# Redesigning a minibinder for a bacterial DNA methyltransferase

The target is a bacterial DNA methyltransferase, or possibly one domain of it: MTKLYNLKRQKQTRRRLRRDRTKAEAILWSRLRNRQLGYKFRRQYGIGKYVVDFCCPSVKLVVELDGGIHNSPEQAIKDRRRQKFLEDLGLRVKRYLNKDVASNLDDVLKDLFKVCKDLSVGEE

The starting minibinder: SARAYRERLIREVMRLMDLYWARVEKAHDAYHEAIRRGASGRAIRRAKRRFLRLAAIFAELQRRFIKSVEDEGDDEGLERVIRQLEALLRQ

Modelled complex:
């Protein structure tokens, strides 16, 4: 009983978080696709078993969208492991809040452009 | 049916990829464990190289798997990935 109740609550939370992430993903993708910042981004990009929200492989940049909710110590540990795994592969990871993508998109794009430019100059 | 066989191949690749991923995760954990316990620089570099090698093998097999899934009817590609994973998992 308790086990089934916990699964049902987690499923409802995951549905809401997935919906909000999907909106922010679509908003950001509408401005990243077709090299609109001057860099080729890919959406839902696979790196090992992880699927990242966006990646610019040419400058080794990963972009992750974050709802700002940390449900448990176990999830926080998993998030740190994911971050460290990506960094150990030589990737730079930038995180943006879903709220910032929705409400401060131009600032997010300016920051992304600056990060891409800094990473590409260092790769020369 | 042909579709049912292909679906079994895809599920088998996914199962074997999950088993191999556990080795990649263990290698990554071992690298960080070596750092945390203050192992020698040589031991830390060895652990990192092993992690990177296993991760690269996984990424290449995943690339081949996705290509065979995208190429309808490429059951031979799927069977090849299965054999490769089975050989790696025996090591």
């Amino acid at each position: 009983m308790t086990k089934l109740y916990n699964l049902k609550r987690q499923k409802q939370t995951r549905r809401r978080l997935r919906r909000d992430r999907t909106k922010a993903e679509a908003i950001l993708w509408s401005r990243l696709r077709n090299r609109q910042l001057g860099y080729k981004f890919r959406r839902q990009y696979g790196i090992g078993k992880y699927v990242v929200d966006f990646c610019c492989p040419s400058v080794k940049l990963v972009v992750e969208l974050d709802g700002g909710i940390h449900n448990s110590p176990e999830q926080a540990i998993k998030d740190r492991r994911r971050q460290k795994f990506l960094e150990d592969l030589g990737l730079r990871v930038k995180r943006y809040l879903n709220k910032d993508v929705a409400s401060n998109l131009d600032d997010v794009l300016k920051d992304l452009f600056k990060v891409c430019k800094d990473l590409s100059v260092g790769e020369e | 049916s042909a579709r049912a066989y292909r679906e079994r191949l895809i599920r088998e690749v996914m199962r074997l990829m999950d088993l191999y991923w556990a080795r990649v995760e263990k290698a990554h954990d071992a690298y960080h464990e070596a750092i945390r316990r203050g192992a020698s620089g040589r031991a830390i570099r060895r652990a990192k190289r092993r992690f990177l090698r296993l991760a690269a093998i996984f990424a290449e097999l995943q690339r081949r798997f996705i290509k065979s899934v995208e190429d309808e009817g490429d059951d031979e590609g799927l069977e090849r990935v299965i054999r490769q994973l089975e050989a790696l998992l025996r090591q």

Every structure and outcome here reflects a computed picture of the interface, and none comes from an experiment.

Variant 1. The binder's Phe58 rests against target Gly48 and Lys49, while its Arg63 and Glu76 make no lasting contact. Do p.Phe58Gln, p.Arg63Glu and p.Glu76Pro together reduce binding to the target? Prediction: no, they increase it, and this becomes the working design. The binder shifts, and its Glu63 forms a salt bridge with target Arg42, hydrogen-bonds to Tyr45 and touches Pro57. Binder Gln62 gains a hydrogen bond to the backbone of target Gly46, and binder Ile66 settles against Arg42 and Tyr45. Gln58 and Pro76 make no steady contact, and the losses include binder Asp18's salt bridge to target Lys49. Placing an acid beside Arg42 probably helps, although no change is tested alone.

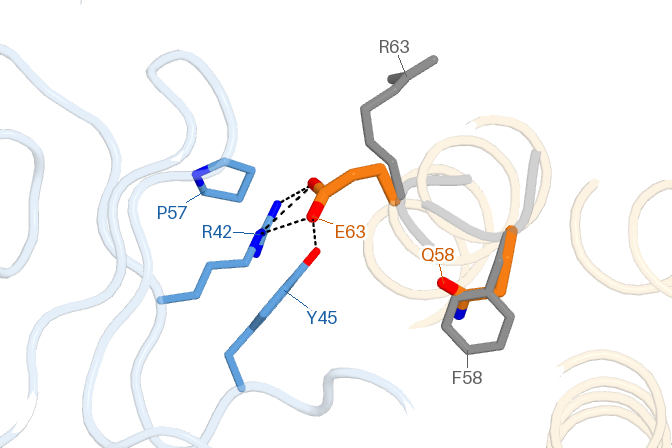
The p.Arg63Glu and p.Phe58Gln sites with target Arg42, Tyr45 and Pro57, the old binder overlaid on the new pose; old side chains are gray, new ones orange and target residues blue. Each close-up shows one of several predicted models, with close polar atoms joined by dashes; the discussion ignores those that don't recur across predictions.

Variant 2. Binder His28 lies against target Phe85 and hydrogen-bonds to Asp88, binder Ile66 touches target Arg42 and Tyr45, and binder Asp29 has no regular partner. What do p.His28Lys, p.Asp29Tyr and p.Ile66Trp mean for binding? Prediction: they impair it severely. The binder can no longer be placed reliably, so its new contacts are unknown. A flexible lysine may be a poor substitute for the histidine ring, or tryptophan may be too bulky at position 66.

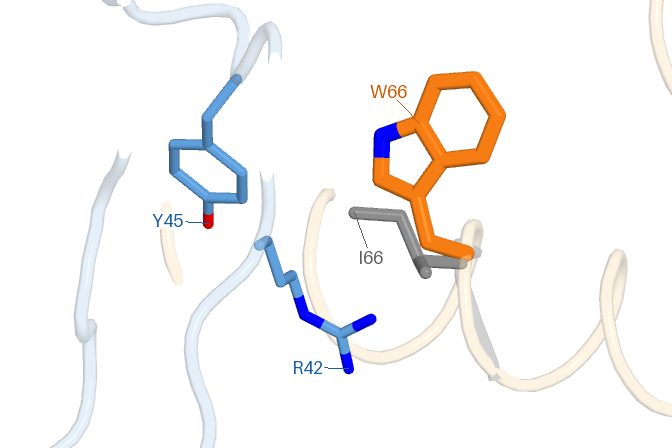
The p.Ile66Trp change, overlaid on the working design's pose beside target Arg42 and Tyr45.

Variant 3. Binder Glu63 engages target Arg42, Tyr45 and Pro57, whereas binder Asp29 stays out of the interface. What do p.Asp29Tyr and p.Glu63Ile do to the interaction? Prediction: they loosen it greatly, and no convincing complex emerges. Isoleucine can supply neither glutamate's salt bridge nor its hydrogen bond, which is a plausible cause. However, Tyr29 appears in both this variant and the previous one, so it cannot be cleared.

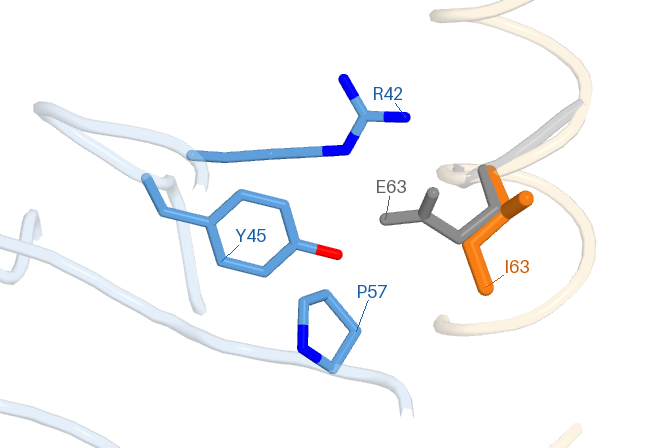
The p.Glu63Ile change, overlaid on the working design's pose with target Arg42, Tyr45 and Pro57.

Variant 4. Binder Trp21 covers target Ile47, Gly48 and Phe85, binder Tyr31 grazes target Asp88, and binder Glu63 pairs with target Arg42. Will the target be bound less tightly after p.Trp21Tyr, p.Tyr31Met and p.Glu63Lys? Prediction: yes, far less tightly. The binder's position becomes uncertain. Lysine would put a positive charge beside Arg42, perhaps turning attraction into repulsion, though the other two changes may contribute.

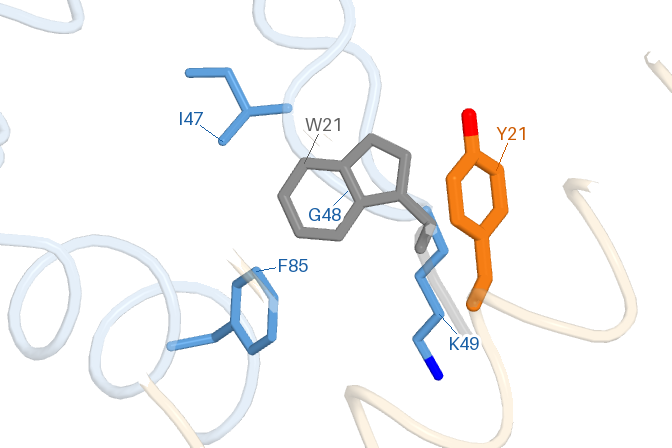
The p.Trp21Tyr change with target Ile47, Gly48, Lys49 and Phe85.

Variant 5. The ring of binder His28 sits against target Phe85 and Asp88 and hydrogen-bonds to the latter. Is binding weaker or stronger with p.His28Gly? Prediction: much weaker, with no dependable arrangement of the two proteins. Because this change comes alone, it shows that position 28 matters. Glycine removes both the ring and its hydrogen-bonding groups, and its flexibility may also unsettle the binder's first helix.

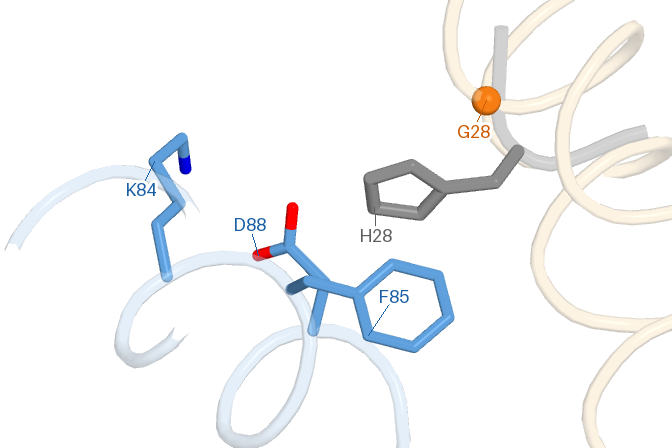
The p.His28Gly change with target Lys84, Phe85 and Asp88.

Variant 6. On that same helix, the binder's large Trp21 spans target Ile47, Gly48 and Phe85. Does p.Trp21Ala reduce affinity for the target? Prediction: no, affinity seems to rise sharply, and this variant becomes the working design. Ala21 fits against target Gly48 and Lys49, while binder Gln58 now touches Gly48 and hydrogen-bonds to its backbone. The likely explanation is that a small side chain lets this target loop sit closer to the binder. A residue can make several contacts and still be in the way.

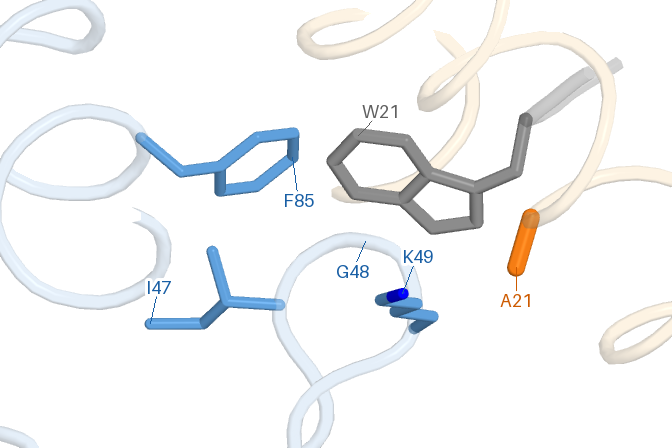
The p.Trp21Ala change with target Ile47, Gly48, Lys49 and Phe85.

Variant 7. Binder Ala21 and Gln58 now meet the target loop at Gly48, and binder Phe51 leans on target Phe85, Asp88 and Leu89. Do p.Ala21Gln, p.Phe51Leu and p.Gln58Glu reduce binding? Prediction: yes, drastically, leaving no trustworthy binding geometry. Each change is a suspect: glutamine adds bulk at position 21, leucine offers less surface than phenylalanine, and glutamate lacks the amide hydrogens that Gln58 can donate to a backbone carbonyl.

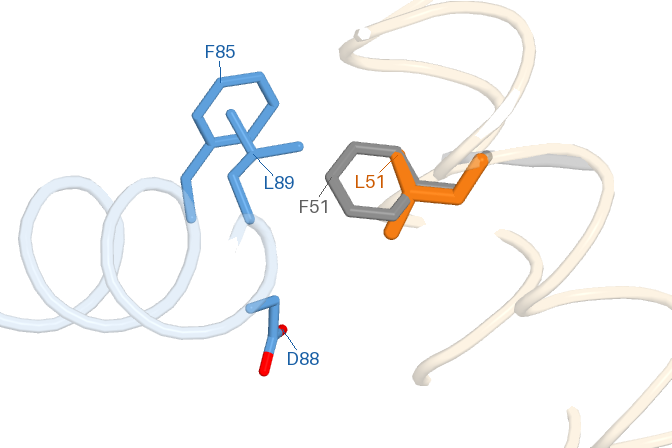
The p.Phe51Leu change, overlaid on the working design's pose beside target Phe85, Asp88 and Leu89.

Variant 8. Binder Val24 touches target Phe85, while binder Glu63 and Ile66 both engage target Arg42 and Tyr45. How does binding fare with p.Val24Ser, p.Glu63Gln and p.Ile66Gln? Prediction: it is badly impaired. The complex is too uncertain to show new contacts. Glutamine keeps glutamate's shape but lacks its charge, and the other changes make two hydrophobic side chains polar, so both the salt bridge and the packing may suffer.

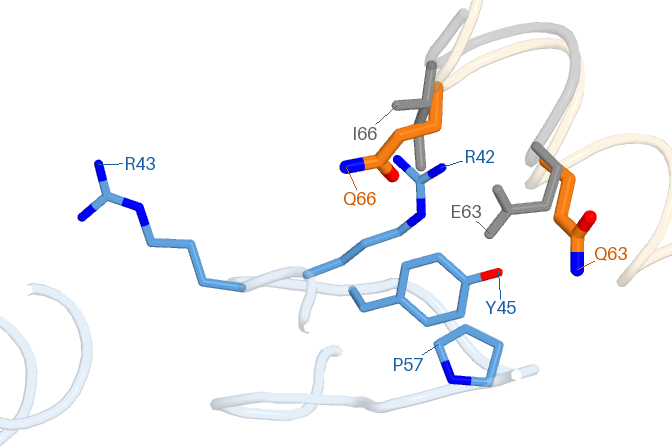
The p.Ile66Gln and p.Glu63Gln changes with target Arg42, Arg43, Tyr45 and Pro57.

Variant 9. Binder His28 and Phe51 share the target helix surface around Phe85 and Asp88, with binder Tyr31 just reaching Asp88. What happens to the interaction with p.His28Phe, p.Tyr31Asn and p.Phe51Val? Prediction: it loosens dramatically, and the binder finds no clear resting place. Phenylalanine preserves a ring at position 28 but cannot form histidine's hydrogen bond, and valine may be too short to replace Phe51. These effects cannot be separated here.

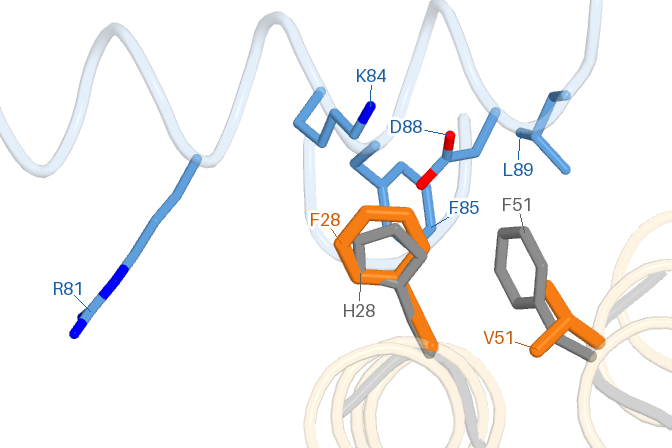
The p.His28Phe and p.Phe51Val changes, overlaid on the working design's pose with target Lys84, Phe85, Asp88 and Leu89.

Variant 10. Binder Glu25 forms a salt bridge with target Lys49, and binder Tyr31 only brushes target Asp88. Is the target held less tightly after p.Glu25Tyr and p.Tyr31Phe? Prediction: yes, less tightly. Tyr25 still lies against Lys49 but cannot pair with its charge, while Phe31 keeps the same marginal contact with Asp88. The missing salt bridge is therefore the likelier cause.

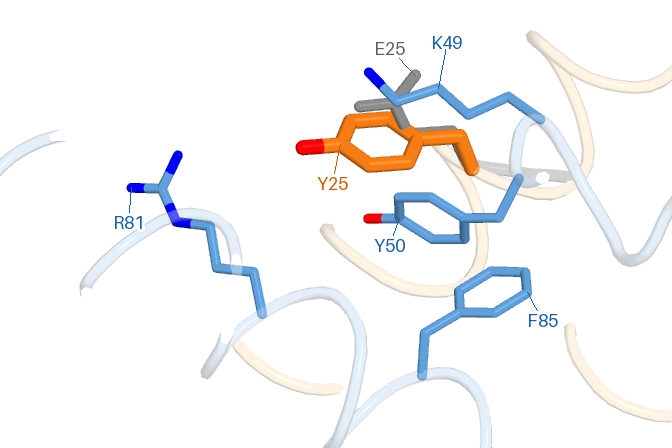
The p.Glu25Tyr change with target Lys49, Tyr50, Arg81 and Phe85.

Variant 11. Binder Ala21 nestles against target Gly48 and Lys49, and binder Phe51 against target Phe85, Asp88 and Leu89. Do p.Ala21Leu and p.Phe51Glu make a weaker or a stronger binder? Prediction: a far weaker one, with no well-defined complex. Glutamate would bring a negative charge to a largely hydrophobic patch that already has an acid at its edge. Leucine may also crowd the target loop.

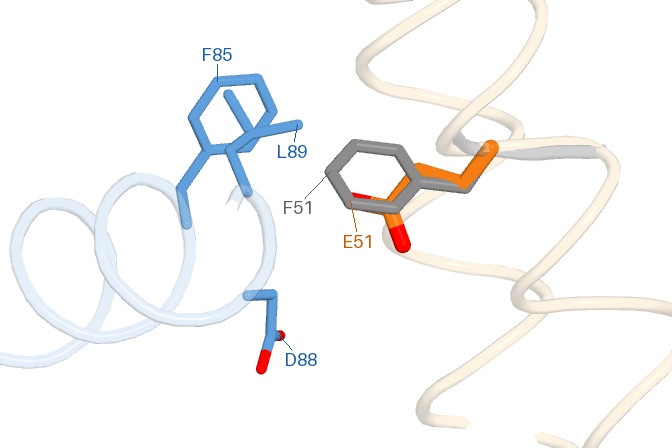
The p.Phe51Glu change, overlaid on the working design's pose near target Phe85, Asp88 and Leu89.

Variant 12. On the binder's second helix, Leu52 contacts target Leu89, Ala55 skims it, and Glu63 bonds to target Arg42 and Tyr45. Do p.Leu52Thr, p.Ala55Val and p.Glu63Met lower affinity? Prediction: yes, it seems to fall steeply. Val55 now presses against Leu89, but Thr52 hardly reaches it. Met63 touches Arg42 with neither of glutamate's polar bonds. Binder Ile66 also loses Arg42 and Tyr45, and binder Glu70 loses its own salt bridge to Arg42. The unraveling of this cluster probably accounts for much of the decline.

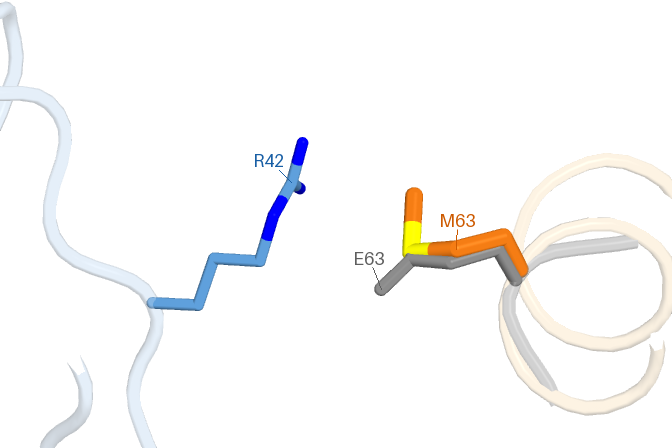
The p.Glu63Met change beside target Arg42, with the old binder overlaid on the new pose.

Variant 13. Arg36, on the binder's first helix, has no persistent contact with the target. Does p.Arg36Ala reduce binding? Prediction: no, binding holds at about the same level. Ala36 makes no steady contact either, which suggests that this side chain contributes little to the interface. The working design keeps its arginine.

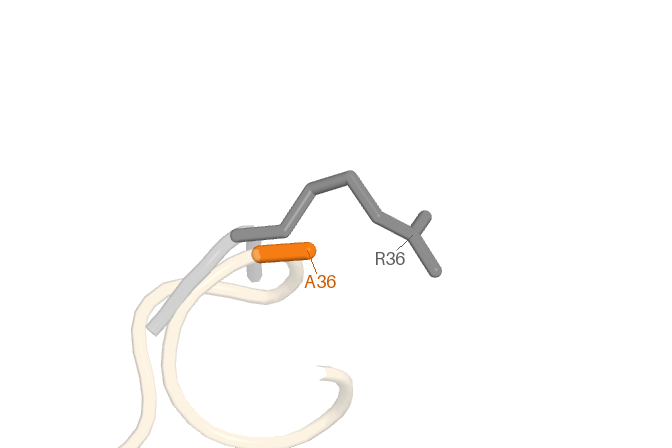
The p.Arg36Ala change, with no target residue near enough to be drawn.

Variant 14. Binder Ala21 offers just a methyl group to target Gly48 and Lys49. What does p.Ala21Thr mean for binding? Prediction: it impairs it. Thr21 touches the same two residues, so the contacts alone do not explain the loss. Its branched side chain may fit the loop less comfortably, and threonine is generally less favorable in a helix than alanine.

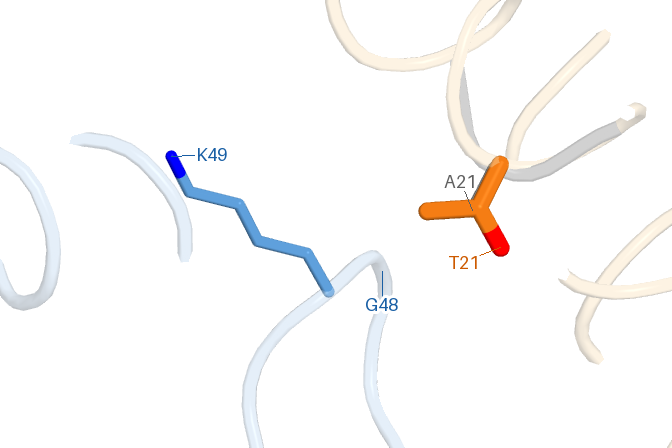
The p.Ala21Thr change beside target Gly48 and Lys49, with the old binder overlaid on the new pose.

Variant 15. Binder Glu25 and Glu63 pair with target Lys49 and Arg42 respectively, while binder Phe51 covers the patch around target Phe85 and Leu89. What do p.Glu25Asp, p.Phe51Trp and p.Glu63Tyr do to the interaction? Prediction: they loosen it severely, and the binder's placement is unresolved. Tyrosine removes the charge facing Arg42, and tryptophan may overfill the space at position 51. The effect of the shorter acid cannot be read from this combination.

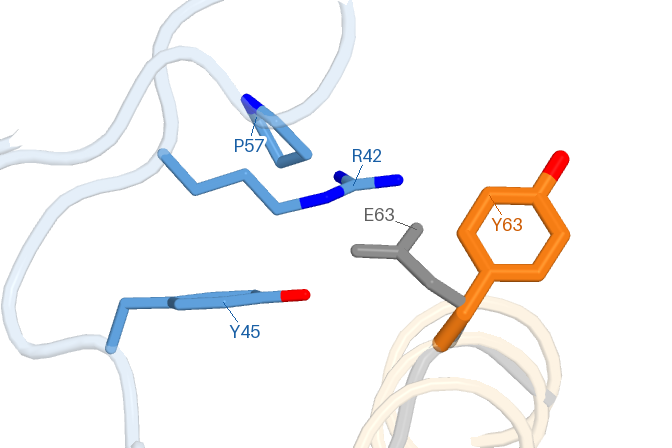
The p.Glu63Tyr change, overlaid on the working design's pose with target Arg42, Tyr45 and Pro57.

Variant 16. Binder Val24 and Leu52 touch target Phe85 and Leu89 respectively, and binder Gln58 hydrogen-bonds to the backbone of target Gly48. Will the target be bound less tightly after p.Val24Ser, p.Leu52Val and p.Gln58Met? Prediction: yes, much less tightly. No reliable complex forms in the calculation. Methionine cannot reproduce the amide's hydrogen bond, and the two smaller side chains probably weaken hydrophobic packing at the same time.

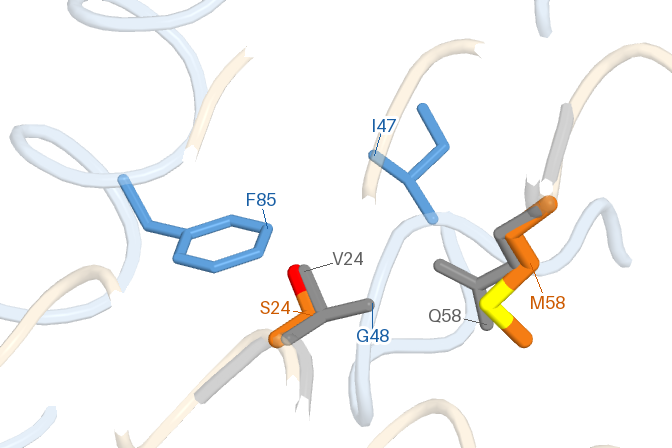
The p.Gln58Met and p.Val24Ser changes, overlaid on the working design's pose near target Ile47, Gly48 and Phe85.

Variant 17. Binder Gln62 lies along target Tyr45 and Gly46, in a strand, and hydrogen-bonds to the Gly46 backbone. Is binding weaker or stronger with p.Gln62Leu? Prediction: far weaker, and this single change is enough to leave the binder without a credible position. Leucine is roughly similar in size and suits helices well, so the lost hydrogen bond is the likely cause. Covering a polar backbone group without giving it a partner is usually costly.

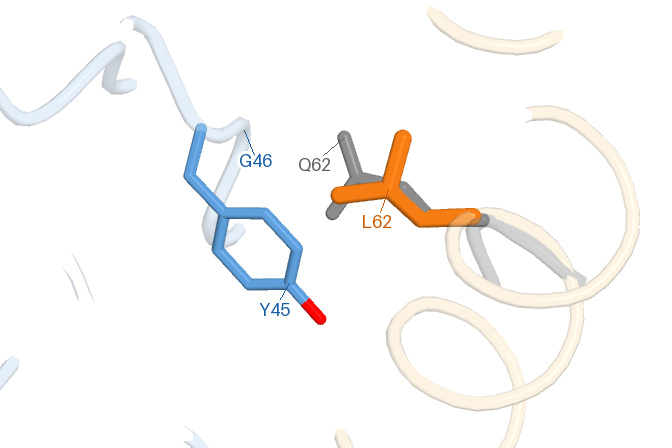
The p.Gln62Leu change, overlaid on the working design's pose beside target Tyr45 and Gly46.

Variant 18. Binder Glu25 pairs with target Lys49, and binder Ile66 rests on target Arg42 and Tyr45. Do p.Glu25Asp and p.Ile66Leu reduce affinity? Prediction: no, affinity seems to increase, and both changes enter the working design. Asp25 keeps the salt bridge, and Leu66 keeps both neighbors. Binder Glu70 gains a salt bridge with target Lys40, binder Val24 moves from target Phe85 to Gly48, and binder Ala21 loses touch with Lys49. Keeping the chemistry while adjusting the shape may let the helices settle more favorably, though neither change can be credited alone.

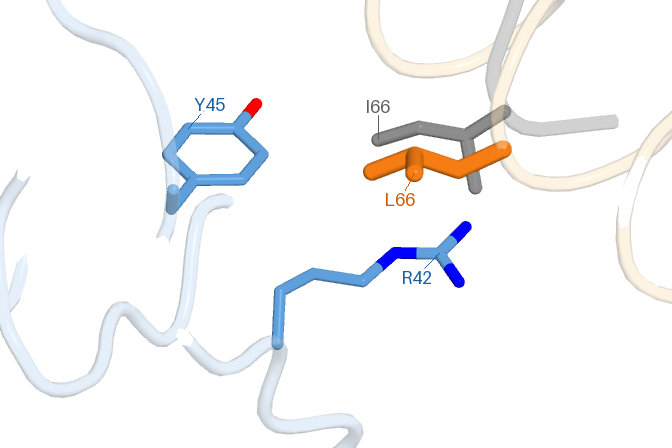
The p.Ile66Leu change with target Arg42 and Tyr45.

The best design overall is variant 18, which is predicted to bind far better than the starting minibinder. It carries p.Phe58Gln, p.Arg63Glu and p.Glu76Pro from variant 1, p.Trp21Ala from variant 6, and its own p.Glu25Asp and p.Ile66Leu.

Its sequence: SARAYRERLIREVMRLMDLYAARVDKAHDAYHEAIRRGASGRAIRRAKRRFLRLAAIQAELQERFLKSVEDEGDDPGLERVIRQLEALLRQ

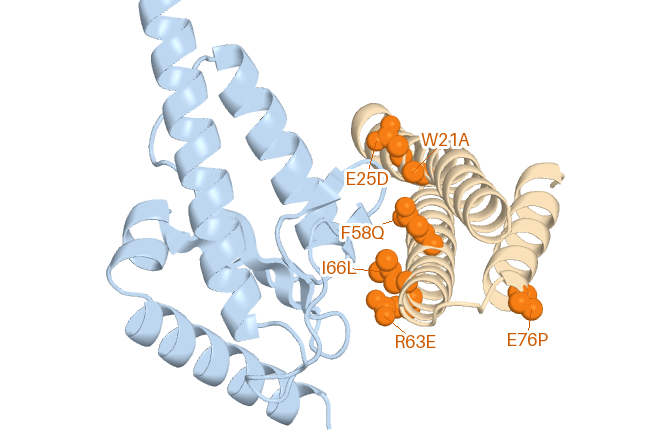
The whole final complex, with the target pale blue, the binder pale orange and side chains that differ from the start shown as orange spheres.

What does this target want from a binder? The predictions favor acids facing its basic loop residues: binder Glu63 at target Arg42, Glu70 at Lys40 and Arg42, and Asp25 at Lys49. They also favor glutamines at binder positions 58 and 62, which hydrogen-bond to the target backbone at Gly48 and Gly46, and a medium-sized hydrophobic residue such as Leu66 against target Arg42 and Tyr45. Near target Gly48, they prefer a small alanine at binder position 21, with Val24 alongside.

On the target helix, the favored arrangement has binder Phe51, Leu52 and Ala55 covering the hydrophobic patch at Phe85 and Leu89, while binder His28 and His32 hydrogen-bond to target Asp88.

Single changes give the clearest warnings: the predictions disfavor threonine or tryptophan at binder position 21, removal of the His28 side chain, and a nonpolar replacement for Gln62. Combined changes also argue, less directly, against losing the negative charge at positions 25 or 63 and against replacing Phe51.